# Side-chain preferences of an antibody Fv against a TIGR00725 family protein

The target was a TIGR00725 family protein, or possibly one domain of it: MRVSLIGGGSVPPETAATAERVGRLAGERGHTLVCGGLGGVMEAACRGARDAGGETVGILPTADPADANEFVTTPVATGLGHARNALVPLNGDAVVAVDGGPGTLSELGFALVFDRPVAGLDTHAVDGVEACDSAAEALAYVEDVVGRP

The starting antibody Fv was: VH: DVQLQESGPSLVKPSQTLSLTCSVTGDTSLVRKVSWIRKFPGNRLEYMGYVTYQGTTYYNPSLKSRISITRDTSKNQYYLDLNSVTTEDTATYYCANLQKGYWGQGTLVTVSA VL: DIVLTQSPATLSVTPGNSVSLSCRASQSIYTDLHWYQQKSHESPRLLIKAAEYLASGIPSRFSGSGSGTDFTLSINSVETEDFGMYFCQQSGSVVRTFGGGTKLEIK

In silico complex, binder last:
């Protein structure tokens, strides 16, 4: 399936390590990682997915595909600025959120409007976001919910 | 500033149900998942399971259908029920939020005839 | 289940010396390993998250390292308050497990 990964563009090393673990597990389990294509959580998750041989899609706010982090396999330039935030959850079957500021909160809101399953790792406390405390739990949750009839 | 505290009986007879309450006080919005862990005599720790704010549960397969973890959101309380206990269930029981590293003080429960 | 094997079971040390505690996982858990301290009559205290990251309020004399199956907790210049039990705990699977513990005691 496609797993949208959302989170901050500049984060502490521990937060980046969490995101990398999510990306690695997603890649190992044959999922495509979808993200905003920039730094921080997005870059760390793409790095993890690539280390596991997974595909990564970066949906960029800018008009230049070269703005993507080095671990994005398929950059998609949009030129939409903040409006791009809706496209990240829209293009996933499920969402995993790691940490994050106002941009992450907007993406969480869109994920819930789009009825996407959402697993949270140290992110905003929002109704509809499943509180997880490991990458394994987050992926197990979203895989379970997406696999329901 | 969050405090977790276990409460319940310190002595339970074999074949009965062990029932414990975890009360969360302080900034309760910081606790959206509660886990139960027990420590046996001899210092072995066992993860028992969790319940989330949304009501999703996970139970350690070793405890199978004996365990139930529930919550009451209006009271900020989380409950552990362990059915059909034996002397092997004698342990110190903890509730915890592992994400934030918050642990209750632990409560010793002895299962004895 | 992922089995965590801690060694040694007991470690005697003179305060001021440095020690290392070992935790080995039965299968790769990448860096999903955490270290706890538990003193007598106290709750477990989180020391190290995700193999190497100090938890809030933990002294810098504690450090963690490792990935995959082999992990180490190091205590530089052990202080008298450091004596007690040390446990590793993995989150590489949804079924969390703990190691058997290492007792750190005064020599």
């Amino acid at each position: 399936m496609r797993v949208s990964l959302i989170g901050g563009g500049s984060v502490p090393p521990e937060t980046a390590a969490t995101a990398e673990r999510v990306g690695r597990l997603a890649g190992e389990r044959g999922h495509t990682l979808v993200c905003g294509g920039l730094g921080g959580v997005m870059e760390a998750a793409c790095r993890g997915a690539r280390d596991a041989g997974g595909e990564t899609v970066g949906i960029l706010p800018t008009a230049d595909p070269a703005d993507a982090n080095e671990f994005v396999t398929t950059p998609v330039a949009t030129g939409l600025g903040h409006a791009r935030n809706a496209l990240v959850p829209l293009n996933g079957d499920a969402v995993v959120a790691v940490d994050g500021g106002p941009g992450t909160l907007s993406e969480l809101g869109f994920a819930l409007v789009f009825d996407r399953p959402v697993a949270g790792l140290d992110t905003h406390a929002v109704d509809g976001v499943e509180a997880c405390d490991s990458a394994a739990e987050a992926l197990a949750y979203v895989e379970d919910v997406v696999g329901r009839p | 500033d969050v405090q977790l505290q276990e409460s319940g009986p310190s002595l339970v007879k074999p074949s009965q149900t062990l029932s414990l309450t975890c009360s969360v006080t302080g900034d309760t919005s910081l606790v959206r998942k509660v886990s139960w862990i027990r420590k046996f005599p001899g210092n072995r720790l066992e993860y028992m399971g969790y319940v989330t704010y949304q009501g999703t549960t996970y139970y350690n397969p070793s405890l199978k259908s004996r365990i139930s973890i529930t919550r009451d959101t209006s009271k900020n309380q989380y409950y552990l029920d362990l059915n059909s206990v034996t002397t092997e269930d004698t342990a110190t029981y903890y509730c915890a939020n592992l994400q934030k590293g918050y642990w209750g003080q632990g409560t010793l429960v002895t299962v004895s005839a | 289940d992922i089995v965590l094997t801690q060694s040694p079971a007991t470690l005697s040390v003179t305060p001021g010396n440095s020690v290392s505690l070992s935790c080995r996982a039965s299968q790769s858990i990448y860096t999903d390993l955490h270290w706890y301290q538990q003193k007598s009559h106290e709750s477990p205290r989180l020391l190290i998250k995700a193999a190497e990251y100090l938890a809030s309020g933990i002294p810098s004399r504690f450090s963690g390292s490792g990935s995959g199956t082999d992990f180490t907790l190091s205590i530089n210049s052990v202080e008298t308050e450091d004596f007690g039990m040390y446990f590793c705990q993995q989150s590489g699977s949804v079924v969390r497990t703990f190691g058997g513990g290492t007792k750190l005691e005064i020599k």

The site combined an acidic stretch of the target, from D122 to E137, with a helix bearing P13, E14, A17, R21 and R24. Antibody residues are labelled heavy or light and numbered sequentially along each chain; unlabelled residues belong to the target. All structures and changes in binding came from computation, not experiment. Each step was made on the current lead and compared with it.

## The acidic stretch and its margins

The first step, heavy T56V, replaced a CDR-H2 threonine that lay against E130 and hydrogen-bonded to it. Predicted affinity fell sharply, and the starting design was retained. No reliable complex could be modelled. Valine resembles threonine in shape but lacks its hydroxyl, which suggests that the bond to the carboxylate mattered.

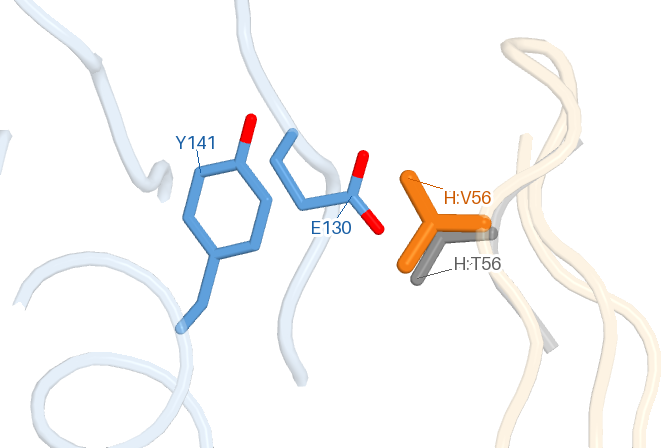
Heavy T56V is shown near E130 and Y141, with the old side chain gray, the new one orange and target residues blue. Dashes in these pictures mark polar contacts in a single prediction; the text follows the consensus of the predictions, so the two can differ.

Light S91D altered a CDR-L3 serine that only grazed S134 and A136. The substitution was predicted to be advantageous and entered the current lead. The aspartate rested against S134, while heavy Y50 gained contact with E137. A closer fit may have outweighed the cost of adding negative charge near an acidic surface.

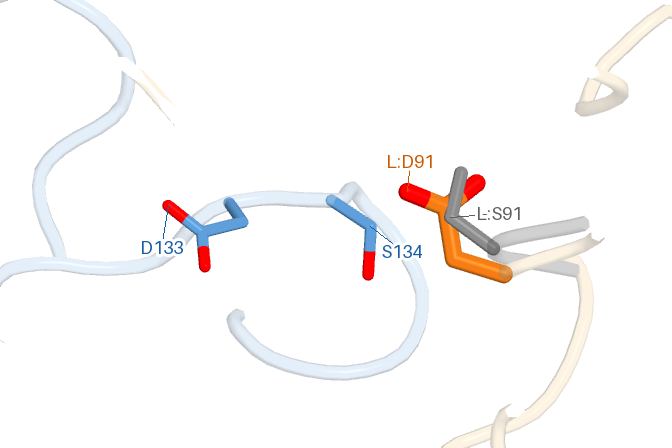
Light S91D is shown with D133 and S134.

Heavy Y50K and heavy Q54G were introduced together. The tyrosine had lain against E137, and the glutamine had hydrogen-bonded to E130 and the G128 backbone. The variant was predicted to bind far worse and was discarded. It gave no dependable binding geometry; lost aromatic packing or lost hydrogen bonds could have been responsible, but the two substitutions were not separated.

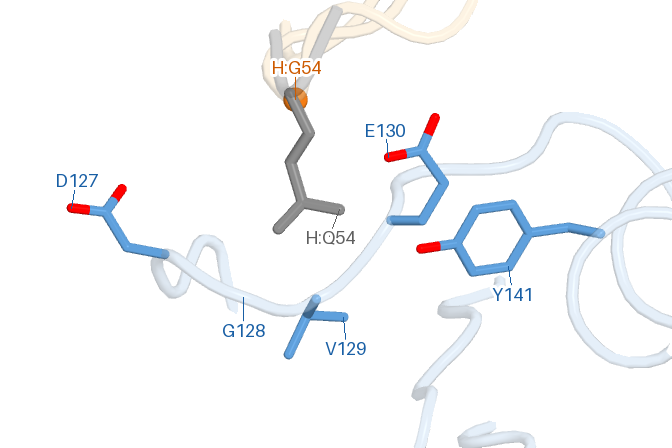
Heavy Q54G is shown with D127, G128, V129, E130 and Y141.

Light V94P changed a CDR-L3 residue in marginal contact with A136, E137 and A140. Predicted affinity fell, so valine stayed. Proline kept only a faint contact with A140. Such small contacts explain little, although proline may have constrained the loop unfavorably.

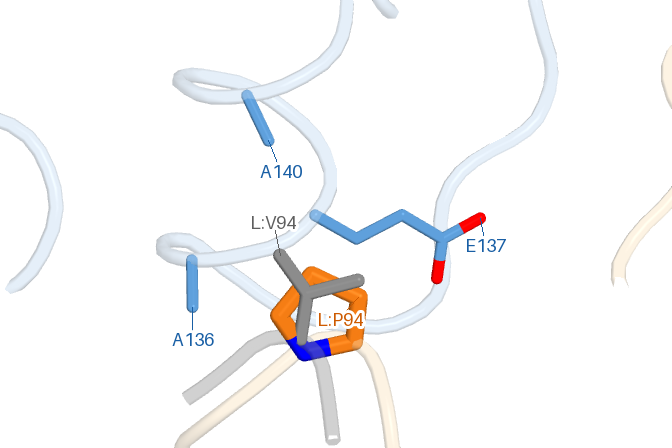
Light V94P is shown with A136, E137 and A140.

## The helical face and the contacts at E130 and E137

The next step paired light Y30H with light G92Y. The tyrosine had leaned on R24 and hydrogen-bonded to E28, whereas the glycine scarcely reached A136. The pair was predicted to be tolerated without benefit and was not kept. Histidine preserved both contacts, and the new tyrosine also bonded to E28. Heavy Q99 gained a backbone hydrogen bond to D133, and light V94 settled against A136, so the added contacts did not account for the outcome.

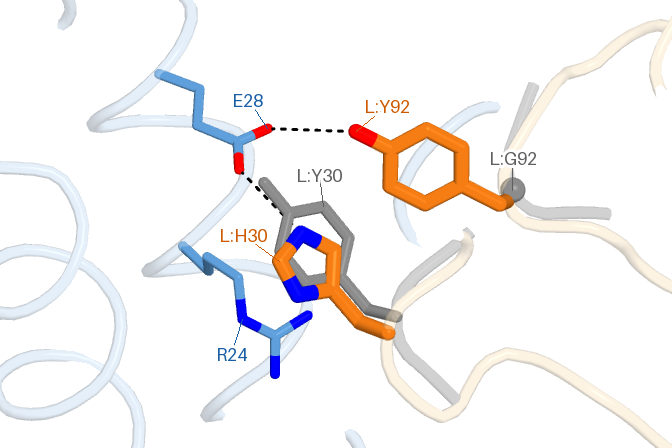
Light Y30H and light G92Y are shown with R24 and E28.

Light D32H replaced the CDR-L1 aspartate that formed a salt bridge with R21. It was predicted to be severely damaging and was rejected. The antibody could no longer be placed with confidence, plausibly because a largely neutral histidine cannot balance the arginine's charge.

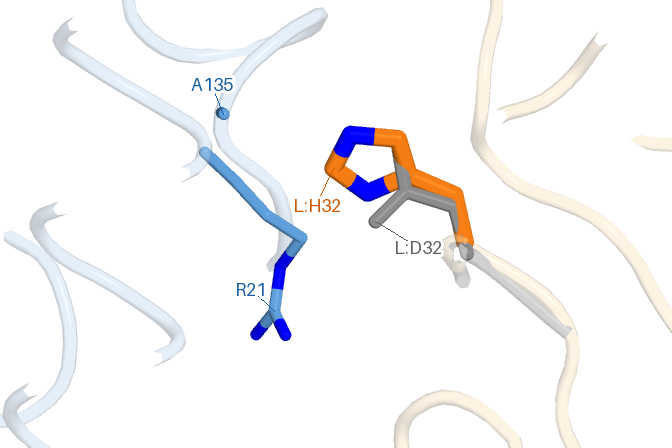
Light D32H is shown with R21 and A135.

Heavy T52S was combined with light Y53F. The threonine had touched and hydrogen-bonded to E130, and the tyrosine had covered E14 and A17. This variant was predicted to bind better and became the current lead. Serine kept the E130 bond, phenylalanine contacted P13 as well as E14 and A17, and heavy K33 gained a bond to the A131 backbone. A less polar ring may suit the proline and alanine, but neither substitution could be credited alone.

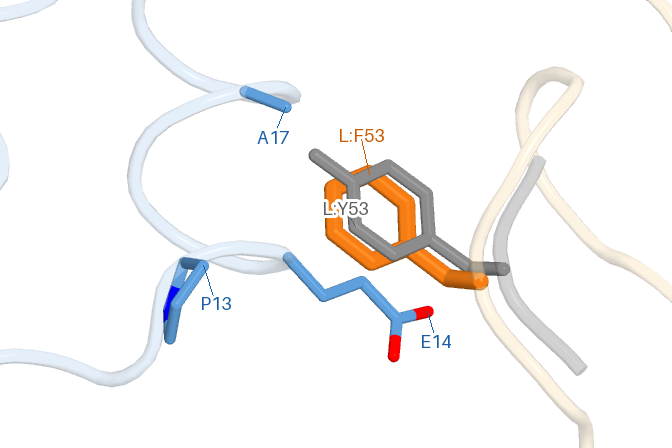
Light Y53F is shown with P13, E14 and A17.

Light S93F enlarged a residue that just brushed A136. Predicted binding was essentially unchanged, and serine was retained. The ring came no more firmly into contact, consistent with a peripheral position.

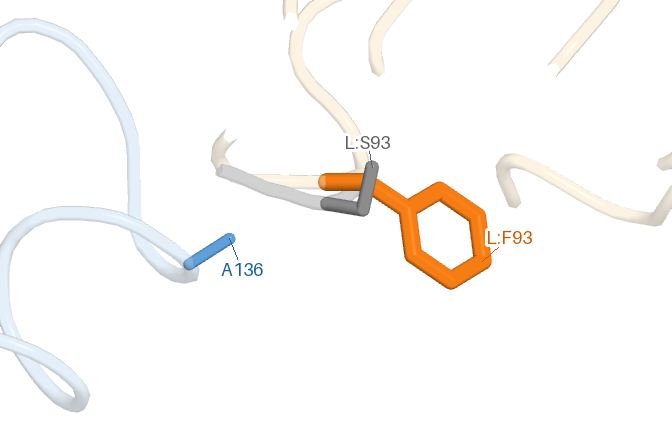
Light S93F is shown with A136.

Light R96S removed an arginine that formed a salt bridge with E137. The substitution was predicted to be tolerated, though it did not displace the current lead. Serine made no stable contact, and hydrogen bonds were lost from heavy K33 to A131, heavy Y50 to E137 and heavy Q99 to D122. These losses leave the neutral result unexplained, although heavy K33 may have supplied enough positive charge nearby.

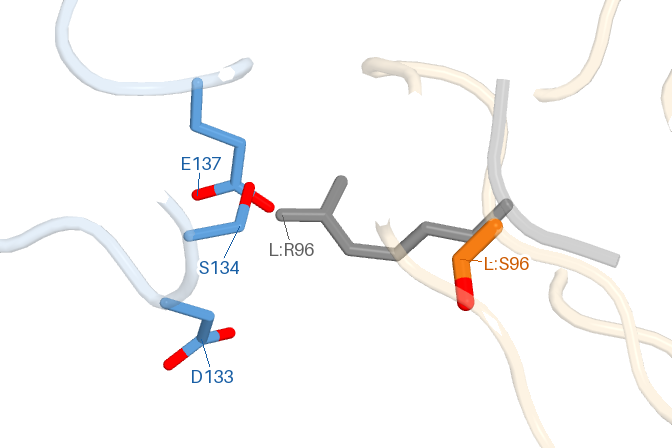
Light R96S is shown with D133, S134 and E137.

Light F53S exchanged the ring lying across P13, E14 and A17 for a small polar group. The variant was predicted to bind worse, and phenylalanine stayed. Serine hydrogen-bonded to E14 but gave up the packing. Taken with the earlier tyrosine, this suggested that covering the helix mattered more than offering it a hydroxyl.

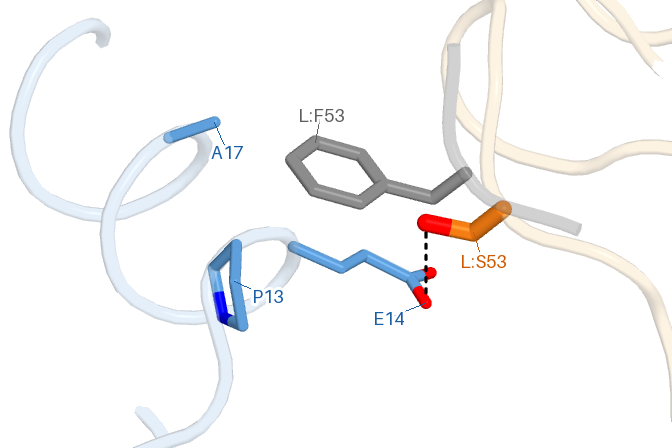
Light F53S is shown with P13, E14 and A17.

Heavy S52N revisited the serine bonded to E130. Predicted affinity dropped, and the substitution was set aside. Asparagine kept that bond, but heavy R32 traded its D127 salt bridge for a bond to the T123 backbone, and heavy Q54 lost its bonds to G128 and E130. New contacts from heavy Y53 to A125 and V126 apparently did not compensate. The amide probably fitted this network less well than the short hydroxyl side chains of serine or threonine.

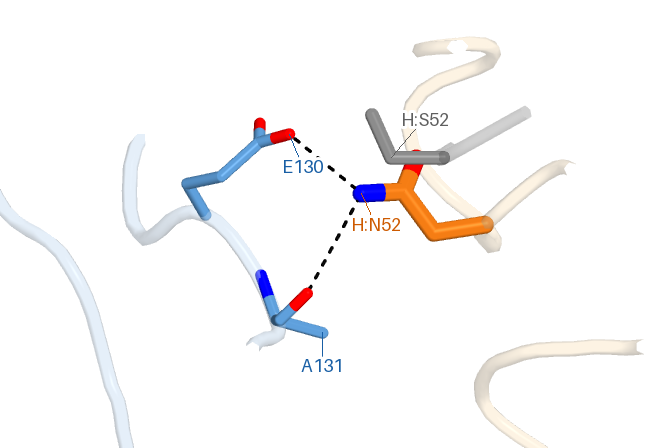
Heavy S52N is shown with E130 and A131.

## CDR-H3 and the flanking loops

Heavy Q99R changed the CDR-H3 glutamine that touched and hydrogen-bonded to D122. Predicted affinity rose, and the variant became the current lead. Arginine formed a salt bridge with D122, lay against D133, and hydrogen-bonded to T18 and the D133 backbone. Light Y30 gained a bond to R24, while light K49 lost a salt bridge with D122. The long cationic side chain probably helped by reaching both the acidic stretch and the helix.

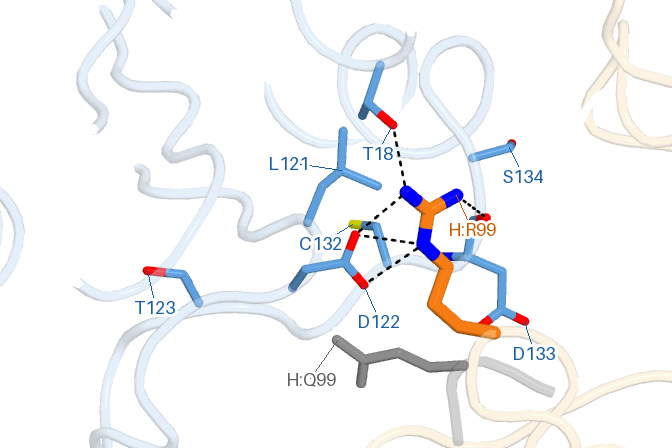
Heavy Q99R is shown among target residues including T18, D122 and D133.

Light Y30W replaced a tyrosine that rested on R21 and R24 and hydrogen-bonded to the latter. Predicted affinity held level, and the current lead stood. Tryptophan kept the packing without the bond. As with histidine earlier, a different flat ring seemed sufficient against R24.

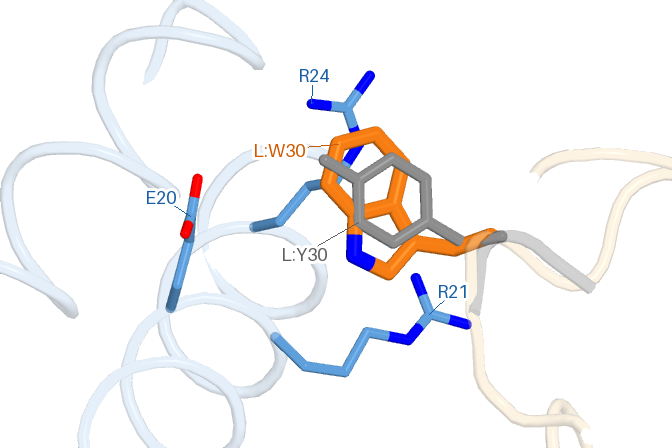
Light Y30W is shown with E20, R21 and R24.

Heavy S29W altered a CDR-H1 serine at the fringe of A125. It was predicted to be neutral and was not adopted. Tryptophan likewise only skimmed A125, so its bulk presumably remained outside the interface.

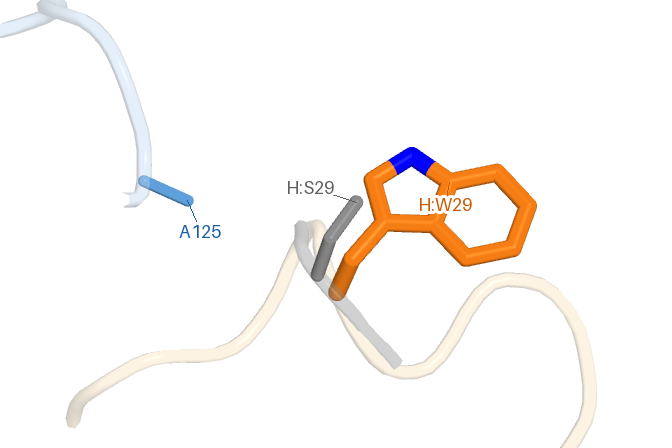
Heavy S29W is shown with A125.

## The interface as a whole

The best design carried heavy T52S, heavy Q99R, light Y53F and light S91D. It was predicted to bind far better than the starting Fv, with a confidently modelled interface.

Its sequence was: VH: DVQLQESGPSLVKPSQTLSLTCSVTGDTSLVRKVSWIRKFPGNRLEYMGYVSYQGTTYYNPSLKSRISITRDTSKNQYYLDLNSVTTEDTATYYCANLRKGYWGQGTLVTVSA VL: DIVLTQSPATLSVTPGNSVSLSCRASQSIYTDLHWYQQKSHESPRLLIKAAEFLASGIPSRFSGSGSGTDFTLSINSVETEDFGMYFCQQDGSVVRTFGGGTKLEIK

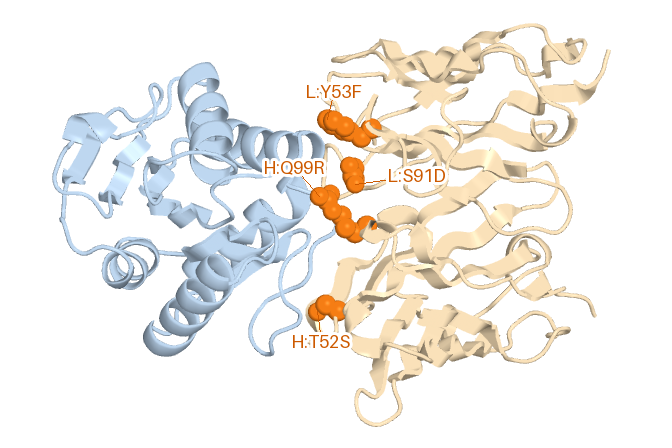
The final complex is shown with the target pale blue, the antibody pale orange and side chains that differ from the start as orange spheres.

Along the acidic stretch, the predictions favored arginine at heavy 99 against D122, alongside the unvaried heavy R32 at D127 and heavy K33 at D133 and E137. Around E130 they favored hydrogen-bond donors, namely short hydroxyl side chains at heavy 52 and 56, with heavy Q54 and the nearby heavy Y50 left intact. On the light chain they favored aspartate at 32 opposite R21, an aromatic ring at 53 over P13 and A17, and aspartate at 91 beside S134.

Light 30 accepted several rings, the arginine at light 96 appeared dispensable, and bulk at light 93 or heavy 29 brought no predicted gain. The predictions argued against removing the heavy 56 hydroxyl, the light 32 charge or the light 53 ring, and against asparagine at heavy 52, proline at light 94, or heavy Y50K together with heavy Q54G.